Scientist: The target is a DUF6150 family protein from Flavobacteriaceae.

Target sequence: MIQKLLLPTLLFFLIQSLCAQNVFNSTAEHNADFKVFVVDREYKADLLVFKVDRAYKAKDNVGLWYFTDAEYKADISLFFVDRDYKSDLKIFYVDREYKAGWRNENKKSELNIPTRE

Starting minibinder sequence: DMEEIKELYYELFKKDPKEALIEIEISIKVFEKIEKIIKEIEKELEEIAKNNPEFATKEFYKLLAFFFRQEVRAEELLDILRELQKKFEKNQ

Co-folded model of the target and the binder:
């Protein structure tokens, strides 16, 4: 009767797959997928990162990261290091979503950052 | 993609705005219940792992991760539906 849209919406929900970059700040280097160093200038970064406020907004591999409070919730586990030479990836935090993105495309290819299945 | 779902709601709104408002309200209520149930399952699974360390295996946490992913999907859908509801109410 009044269900022209509910069933299609429910079916859409059941069929979907997710592609997200939820990240976890690991306390153990050996458990992390990548070591990350935060640089103090945009031009030094491999990746410009915007921190999104909802997990579903962390889409694609374009620097939109959602920091989770548990490792099982994350697609990527990171370990933050205190020196650039120790890192696999240099990042700089930006204040707007449209500013996020890769600056170093070679690094993007080398890291082969996994996506959620 | 969520855009396909948005188009279905907009098409109904163009034909019958009152029906579209009723149907979007129903969808929101249904998915709010679904999200609540998913969160309750996550909470119970976390409690099981806390109280029964022998069950806190890698495979058990994959199950938690699965429910978390469903929570994330439900959250996105609800945000979209609520935004559509606001737009429909303004253009009524």
């Amino acid at each position: 009767m009044i269900q022209k849209l509910l069933l299609p919406t429910l079916l859409f929900f059941l069929i979907q797959s997710l592609c997200a970059q939820n990240v976890f700040n690991s306390t153990a280097e050996h458990n992390a997928d990548f070591k990350v160093f935060v640089v103090d200038r945009e031009y030094k970064a491999d990746l410009l990162v915007f921190k999104v406020d909802r997990a579903y907004k962390a889409k694609d591999n374009v620097g939109l990261w959602y920091f989770t409070d548990a490792e099982y919730k994350a697609d990527i586990s990171l370990f933050f290091v205190d020196r650039d030479y120790k890192s696999d990836l240099k990042i700089f935090y930006v204040d707007r979503e449209y500013k996020a993105g890769w600056r170093n495309e070679n690094k993007k290819s080398e890291l082969n950052i996994p996506t959620r299945e | 993609d969520m855009e396909e779902i948005k188009e279905l709601y907009y098409e109904l709104f163009k034909k019958d705005p009152k029906e579209a408002l009723i149907e979007i309200e129903i969808s929101i209520k249904v998915f709010e219940k679904i999200e609540k149930i998913i969160k309750e399952i996550e909470k119970e699974l976390e409690e099981i792992a806390k109280n029964n360390p022998e069950f806190a295996t890698k495979e058990f946490y994959k199950l938690l991760a699965f429910f978390f992913r469903q929570e994330v999907r439900a959250e996105e859908l609800l945000d979209i539906l609520r935004e559509l509801q606001k737009k429909f109410e303004k253009n009524q």

All structures and binding effects here are computed, so experiments might show something different.

What does E76T, in the binder's third helix, do?

Colleague: Predicted binding is essentially unchanged. Binder Glu76 lies against target Tyr56 and forms a salt bridge with Lys59. The shorter, neutral threonine trades both for target Leu18, and the pose shifts, so new contacts may offset the lost ones. The starting sequence remains the working design.

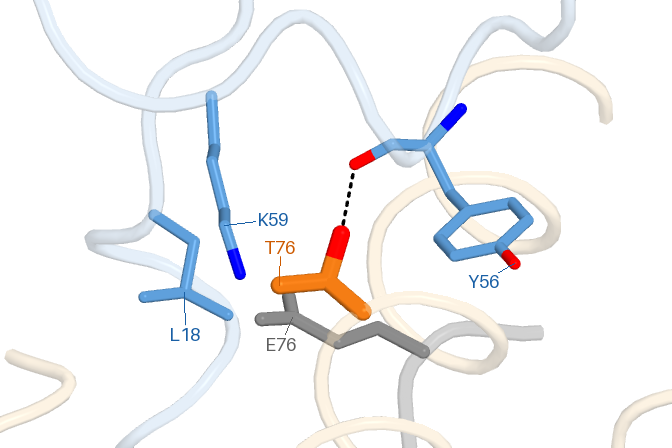
E76T is shown with the old side chain in gray, the new one in orange, and target Leu18, Tyr56 and Lys59 in blue. In every panel, a dashed line is a polar contact in that particular model; the text counts only contacts that most of the models share.

Scientist: What about D1E at the binder's N-terminus, with E23N in helix 2?

Colleague: This mutant comes out about level and is not kept. Binder Glu23 hydrogen-bonds to the backbone of target Lys4 and Leu5, which the shorter asparagine only grazes. Binder Glu1 picks up target Ile15, and the pose shifts.

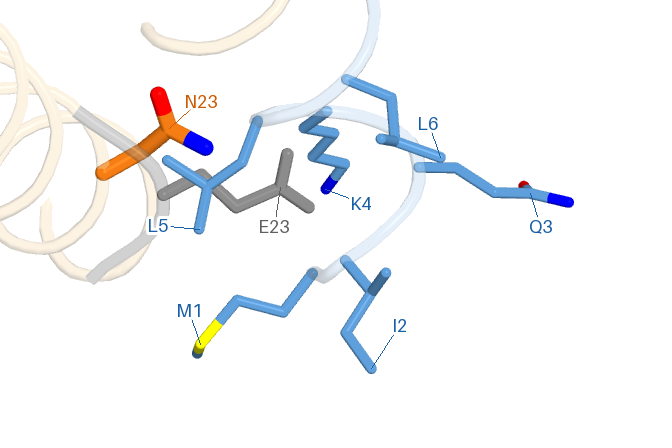
E23N is shown with target Met1 through Leu6.

Scientist: And a larger side chain in helix 3, A74L?

Colleague: Predicted affinity holds steady, so alanine stays. Binder Ala74 touches target Phe13, whereas leucine meets Phe12. Binder Phe31 and Leu77 also lose Phe13, which suggests that the bulk merely redistributes hydrophobic contact.

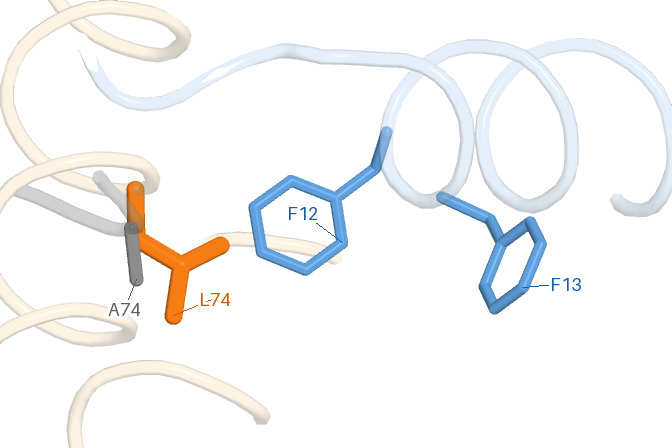
A74L is shown beside target Phe12 and Phe13.

Scientist: Does reversing a charge in helix 1 with E4R matter?

Colleague: Predicted binding is about the same, and the swap is dropped. Neither side chain holds a lasting contact with the target, although binder Ile22 gains one with target Met1.

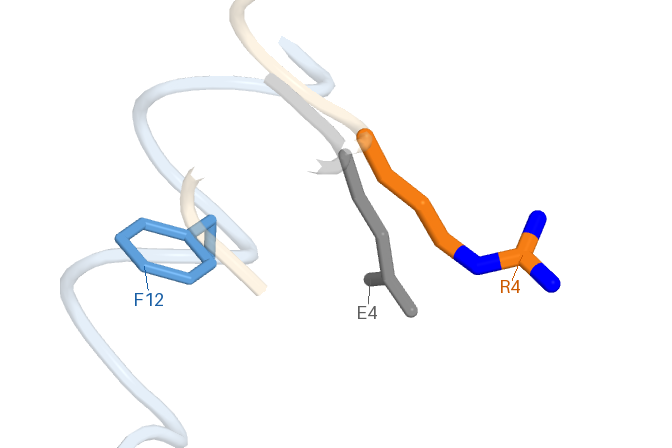
E4R is shown with target Phe12.

Scientist: How do R69D, A74L and E76D fare together in helix 3?

Colleague: They roughly tie with the working design and are not adopted. Binder Arg69 sits near the like charge of target Arg116, and aspartate turns that into a salt bridge. Binder Leu74 keeps target Phe13, and Asp76 keeps target Tyr56 and Lys59. Losses elsewhere, including binder Phe31 against target Phe13, may cancel the better charge pairing.

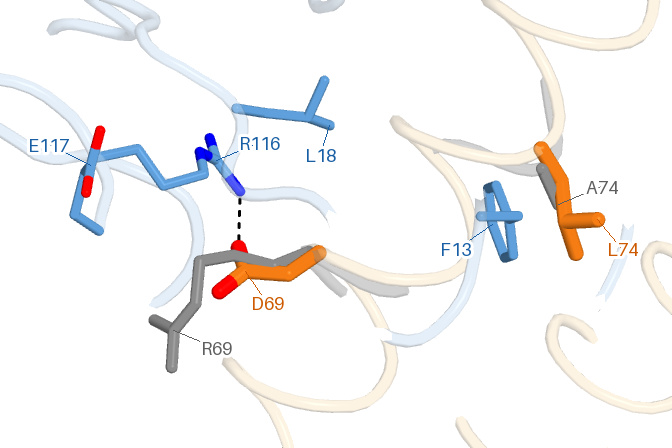
R69D and A74L are shown with target Phe13, Leu18, Arg116 and Glu117.

Scientist: What happens with D1S, E23A and, in helix 3, E75M?

Colleague: Predicted binding is reduced, so the working design stands. The mutant cannot be placed reliably, leaving its contacts unknown. Alanine cannot make binder Glu23's hydrogen bonds to the target backbone, and methionine cannot replace Glu75's salt bridge with target Arg54. Either loss could contribute, but neither is isolated.

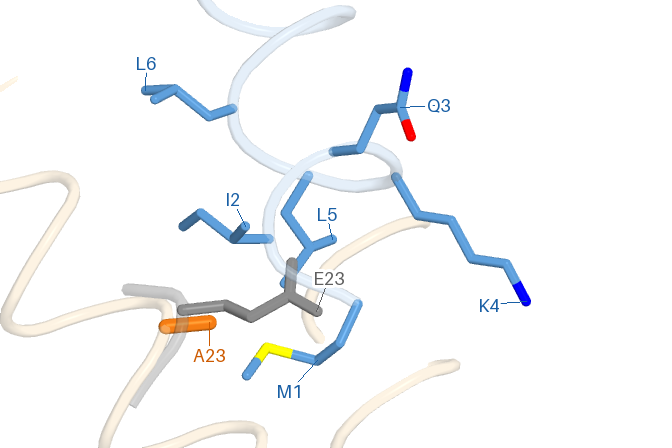
E23A is shown with target Met1 through Leu6.

Scientist: And F68L alone, in helix 3?

Colleague: That swap is predicted to impair binding and is discarded. Binder Phe68 rests against target Lys73, while the leucine mutant has no dependable placement. A broad ring may cover the hydrocarbon part of a lysine better than leucine can.

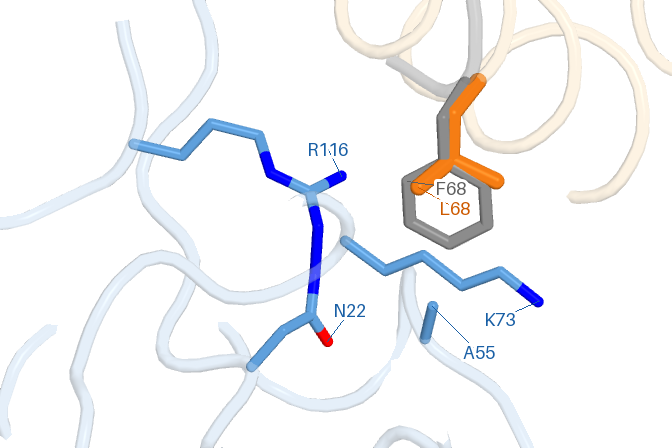
F68L is shown among target Asn22, Ala55, Lys73 and Arg116.

Scientist: What of V30F in helix 2, with Y61W and V72A in helix 3?

Colleague: Predicted affinity hardly moves, and none is retained. Binder Phe30 keeps valine's contact with target Leu6 and adds Leu10, while Trp61, like the tyrosine, sits against target Tyr72. Trimming binder Val72 to alanine nearly removes its contact with target Ala55 and Tyr56. The gains and losses may balance.

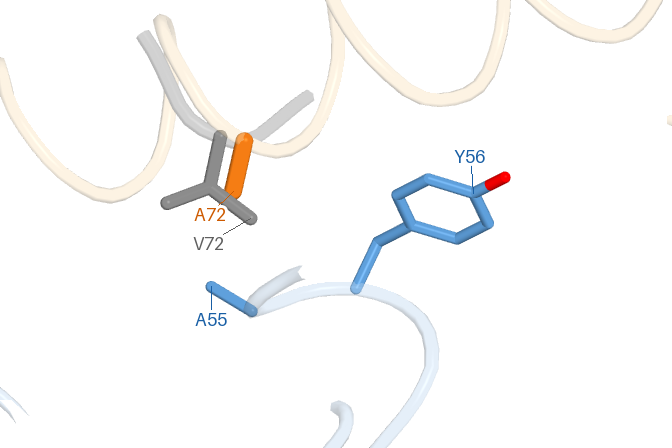
V72A is shown beside target Ala55 and Tyr56.

Scientist: Suppose E23N and F31L in helix 2 are combined with E76K?

Colleague: The combination is computed to be about neutral and is set aside. In a shifted pose, binder Asn23 keeps a hydrogen bond to the backbone of target Lys4. Position 31 exchanges target Thr9, Leu10 and Phe13 for Phe12. Binder Lys76 still touches target Tyr56 but cannot pair with Lys59, again suggesting that this salt bridge is dispensable.

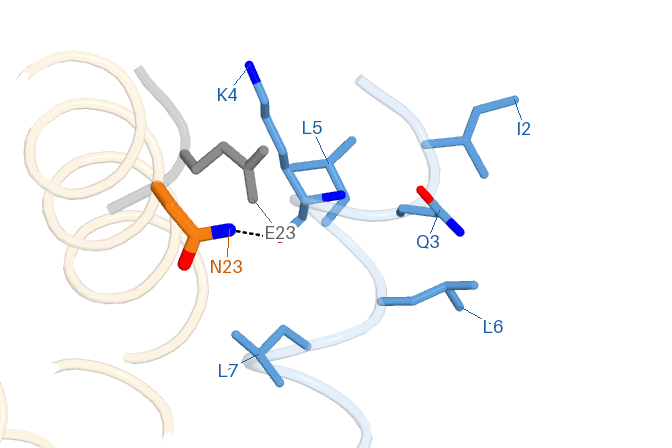
E23N is shown with target Ile2 through Leu7.

Scientist: And E76K alongside E23R and V30R?

Colleague: Predicted affinity falls, and the mutant is rejected. No trustworthy pose emerges, so contacts cannot explain it. Since E76K was tolerated in the previous mutant, suspicion rests on the arginines or the accumulated positive charge. In the working design, position 23 adjoins the positive target Lys4, and position 30 the hydrophobic target Leu6.

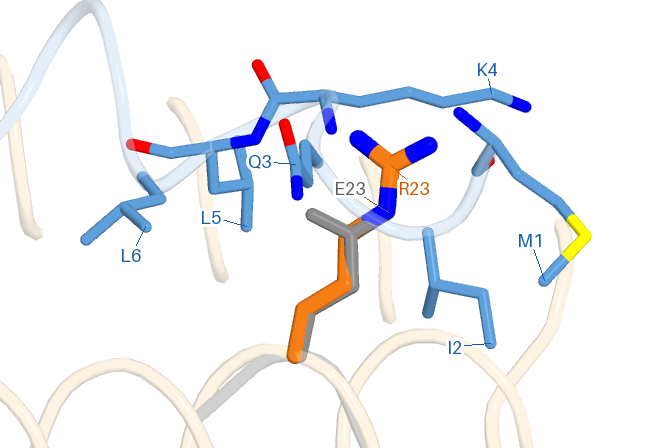
E23R is laid onto the earlier design's pose, with target Met1 through Leu6.

Scientist: What does a small polar residue do in helix 1, as in E4S?

Colleague: It leaves predicted binding unchanged, and Glu4 stays. Like glutamate and arginine, serine finds no stable partner on the target, which fits a position outside the interface.

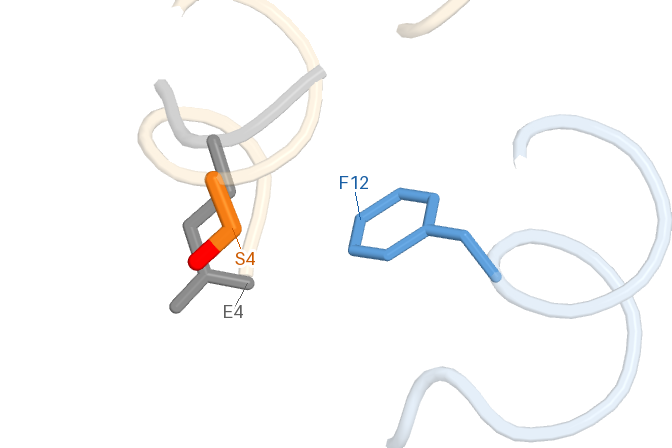
E4S is shown with target Phe12.

Scientist: How about R73H in helix 3?

Colleague: It is about equal by the score and is not taken up. Binder Arg73 touches target Phe13, Gln16 and Leu18 and hydrogen-bonds to the Gln16 backbone. Histidine keeps only the packing against Phe13 and Gln16, which appears to suffice here.

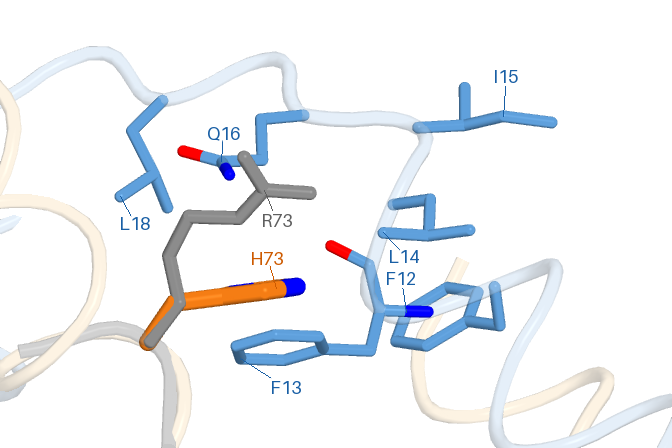
R73H is shown with target Phe12 through Gln16, and Leu18.

Scientist: And I26F in helix 2?

Colleague: Predicted binding is improved, and this mutant becomes the working design. Binder Ile26 only brushes target Leu6, whereas phenylalanine settles against Gln3 and Leu6. Binder Ile5 also gains target Thr9. The longer aromatic side chain probably fills space beside the target's N-terminal segment that isoleucine leaves open.

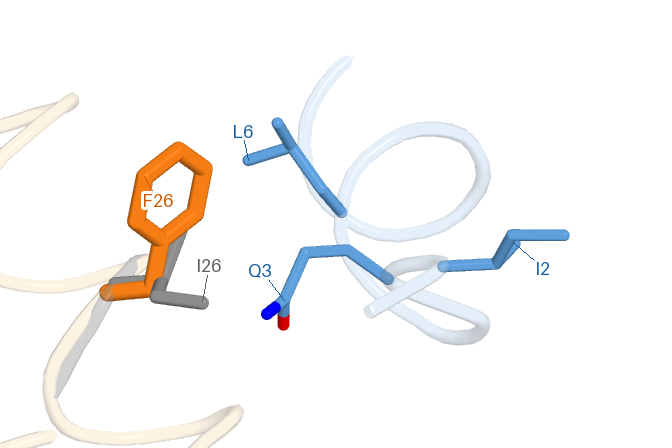
I26F is shown with target Ile2, Gln3 and Leu6.

Scientist: What follows from F26Y together with E75Q?

Colleague: The pair is computed to be unfavorable, so Phe26 and Glu75 remain. The pose shifts, and the ring at position 26 moves from target Gln3 and Leu6 to Lys4, Leu5 and Pro8. Binder Gln75 keeps target Tyr56 but loses the salt bridge with Arg54. Both mutants that neutralize Glu75 do worse, hinting that its charge matters, though the added hydroxyl could be responsible here.

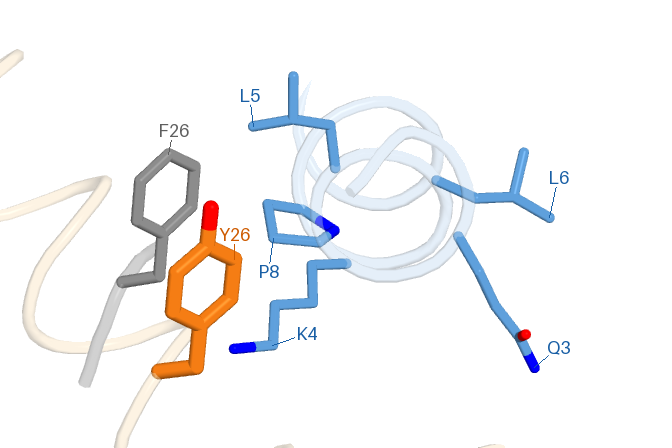
F26Y is shown with target Gln3 through Leu6, and Pro8.

Scientist: How do L64M and F68W fare in helix 3?

Colleague: Predicted affinity rises, and both join the working design. Binder Met64 lies against target Tyr72, as leucine did. Binder Trp68 keeps target Lys73, extends to Ala55 and Tyr66, and hydrogen-bonds to the Lys73 backbone. Tryptophan offers a wider ring and an NH donor that phenylalanine lacks. With F68L, this suggests that the site suits a large aromatic, although methionine's share cannot be separated.

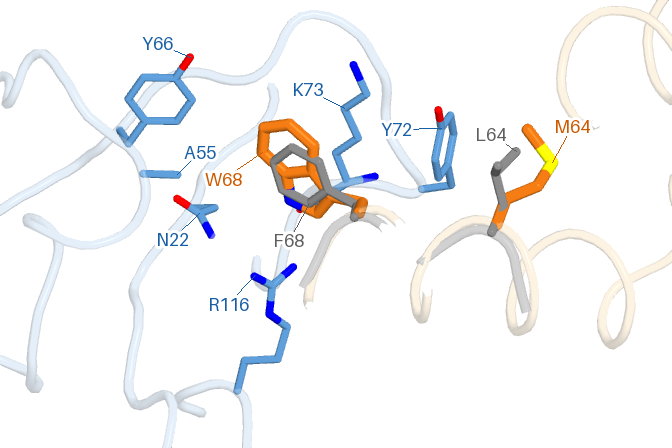
F68W and L64M are shown with target residues including Ala55, Tyr66, Tyr72 and Lys73.

Scientist: What about I5L and L12S in helix 1, plus E42R in helix 2?

Colleague: This mutant is superior by the score, and all three swaps carry forward. Binder position 5 moves from target Pro8 and Thr9 to Leu7, Leu10, Leu11 and Leu14, a greasy helical face well suited to leucine. Binder Glu42 had no regular partner, but arginine lies against target Tyr72 and hydrogen-bonds to it, despite the like charge of target Lys73 nearby. Binder Ser12 gives up leucine's contact with target Leu5, and Trp68 loses target Tyr66. No single swap can take the credit.

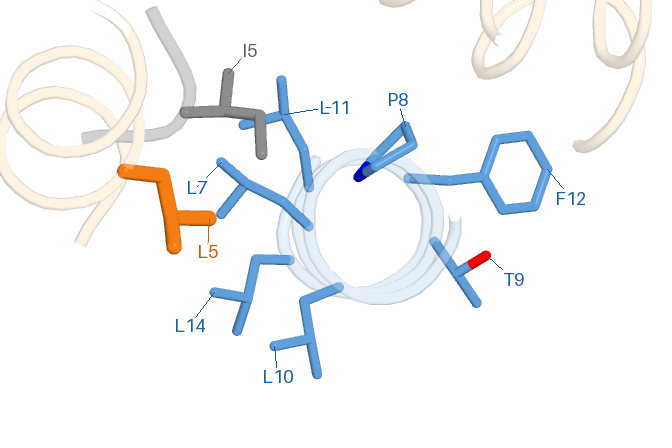
I5L is shown with target Leu7 through Phe12, and Leu14.

Scientist: And F31N in helix 2 with R73F in helix 3?

Colleague: Predicted binding is sharply reduced, and neither is kept. In the current working design, binder Phe31 contacts target Pro8 and Phe12, while Arg73 touches target Phe12 and hydrogen-bonds to the Ile15 backbone. Binder Asn31 merely skims target Thr9 and Leu10, and Phe73 moves to target Gln16 and Ser17 without that bond. Both positions thus release Phe12, a plausible cause, though their effects are not separated.

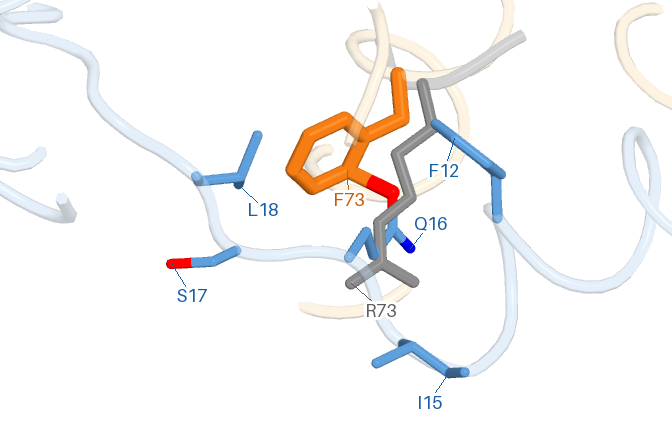
R73F is shown with target Phe12 and Ile15 through Leu18.

Scientist: What does removing a charge with E76Q do?

Colleague: Predicted affinity stays much the same, so glutamate remains. Binder Gln76 keeps target Tyr56 and exchanges the Ile15 contact and Lys59 salt bridge for a hydrogen bond to Gln16. That agrees with this position's earlier tolerance.

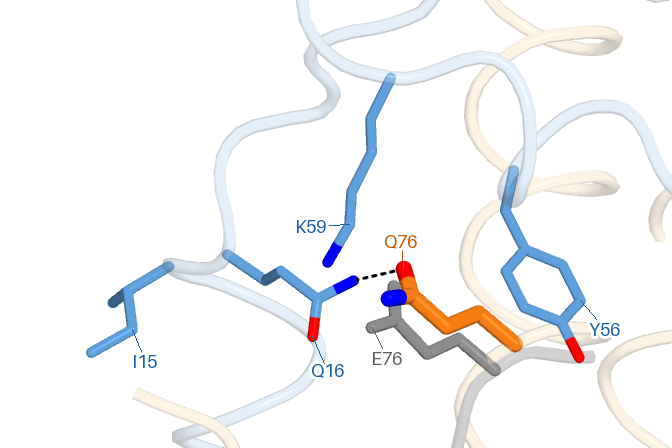
E76Q is shown with target Ile15, Gln16, Tyr56 and Lys59.

Scientist: And I37T in helix 2?

Colleague: It is computed to be neutral and is left out. Neither isoleucine nor threonine engages the target consistently, and a new contact between binder Leu8 and target Pro8 brings no evident benefit.

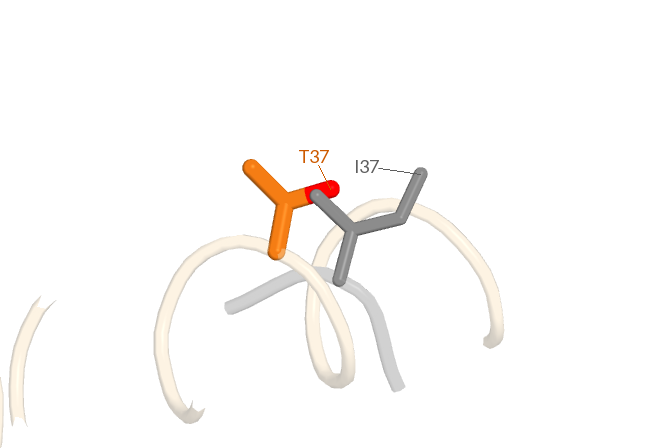
I37T is shown with no target residue close enough to draw.

Scientist: Which design is best overall?

Colleague: The one carrying I5L, L12S, I26F, E42R, L64M and F68W. Its predicted binding is greatly improved over the start, and its interface is modelled with confidence.

Final sequence: DMEELKELYYESFKKDPKEALIEIEFSIKVFEKIEKIIKEIRKELEEIAKNNPEFATKEFYKLMAFFWRQEVRAEELLDILRELQKKFEKNQ

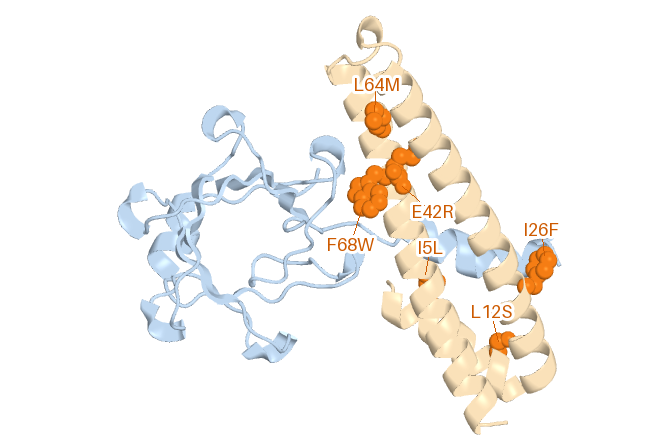
The final complex is shown with the target in pale blue, the binder in pale orange, and side chains that differ from the start as orange spheres.

Scientist: So what does this target want from a binder?

Colleague: The predictions favor hydrophobic cover for the target's N-terminal stretch. Binder Leu5 meets its leucine-rich face, supported by binder Met2, Leu8, Tyr9 and Leu77. Phenylalanine suits binder position 26, which ends up against target Met1 and Leu5, and it is the only gain traced to a single swap. Binder Phe31 and Arg73 share target Phe12.

Around target Tyr72 and Lys73, they favor a large aromatic at binder position 68, with tryptophan adding a hydrogen bond to the backbone. Binder Tyr61 and Met64 provide packing for that tyrosine, while Arg42 and Glu46 supply hydrogen bonds. Target Arg54 is met by acidic side chains, binder Glu75 and Asp79, which join Val72 around target Tyr56.

The predictions argue against shrinking binder position 68 to leucine. Less certainly, because the swaps came in groups, they disfavor replacing Phe31 and Arg73 with asparagine and phenylalanine, neutralizing Glu75, and placing arginines at 23 and 30. Binder positions 4, 37, 74 and 76 tolerate change, but no swap there raises predicted affinity.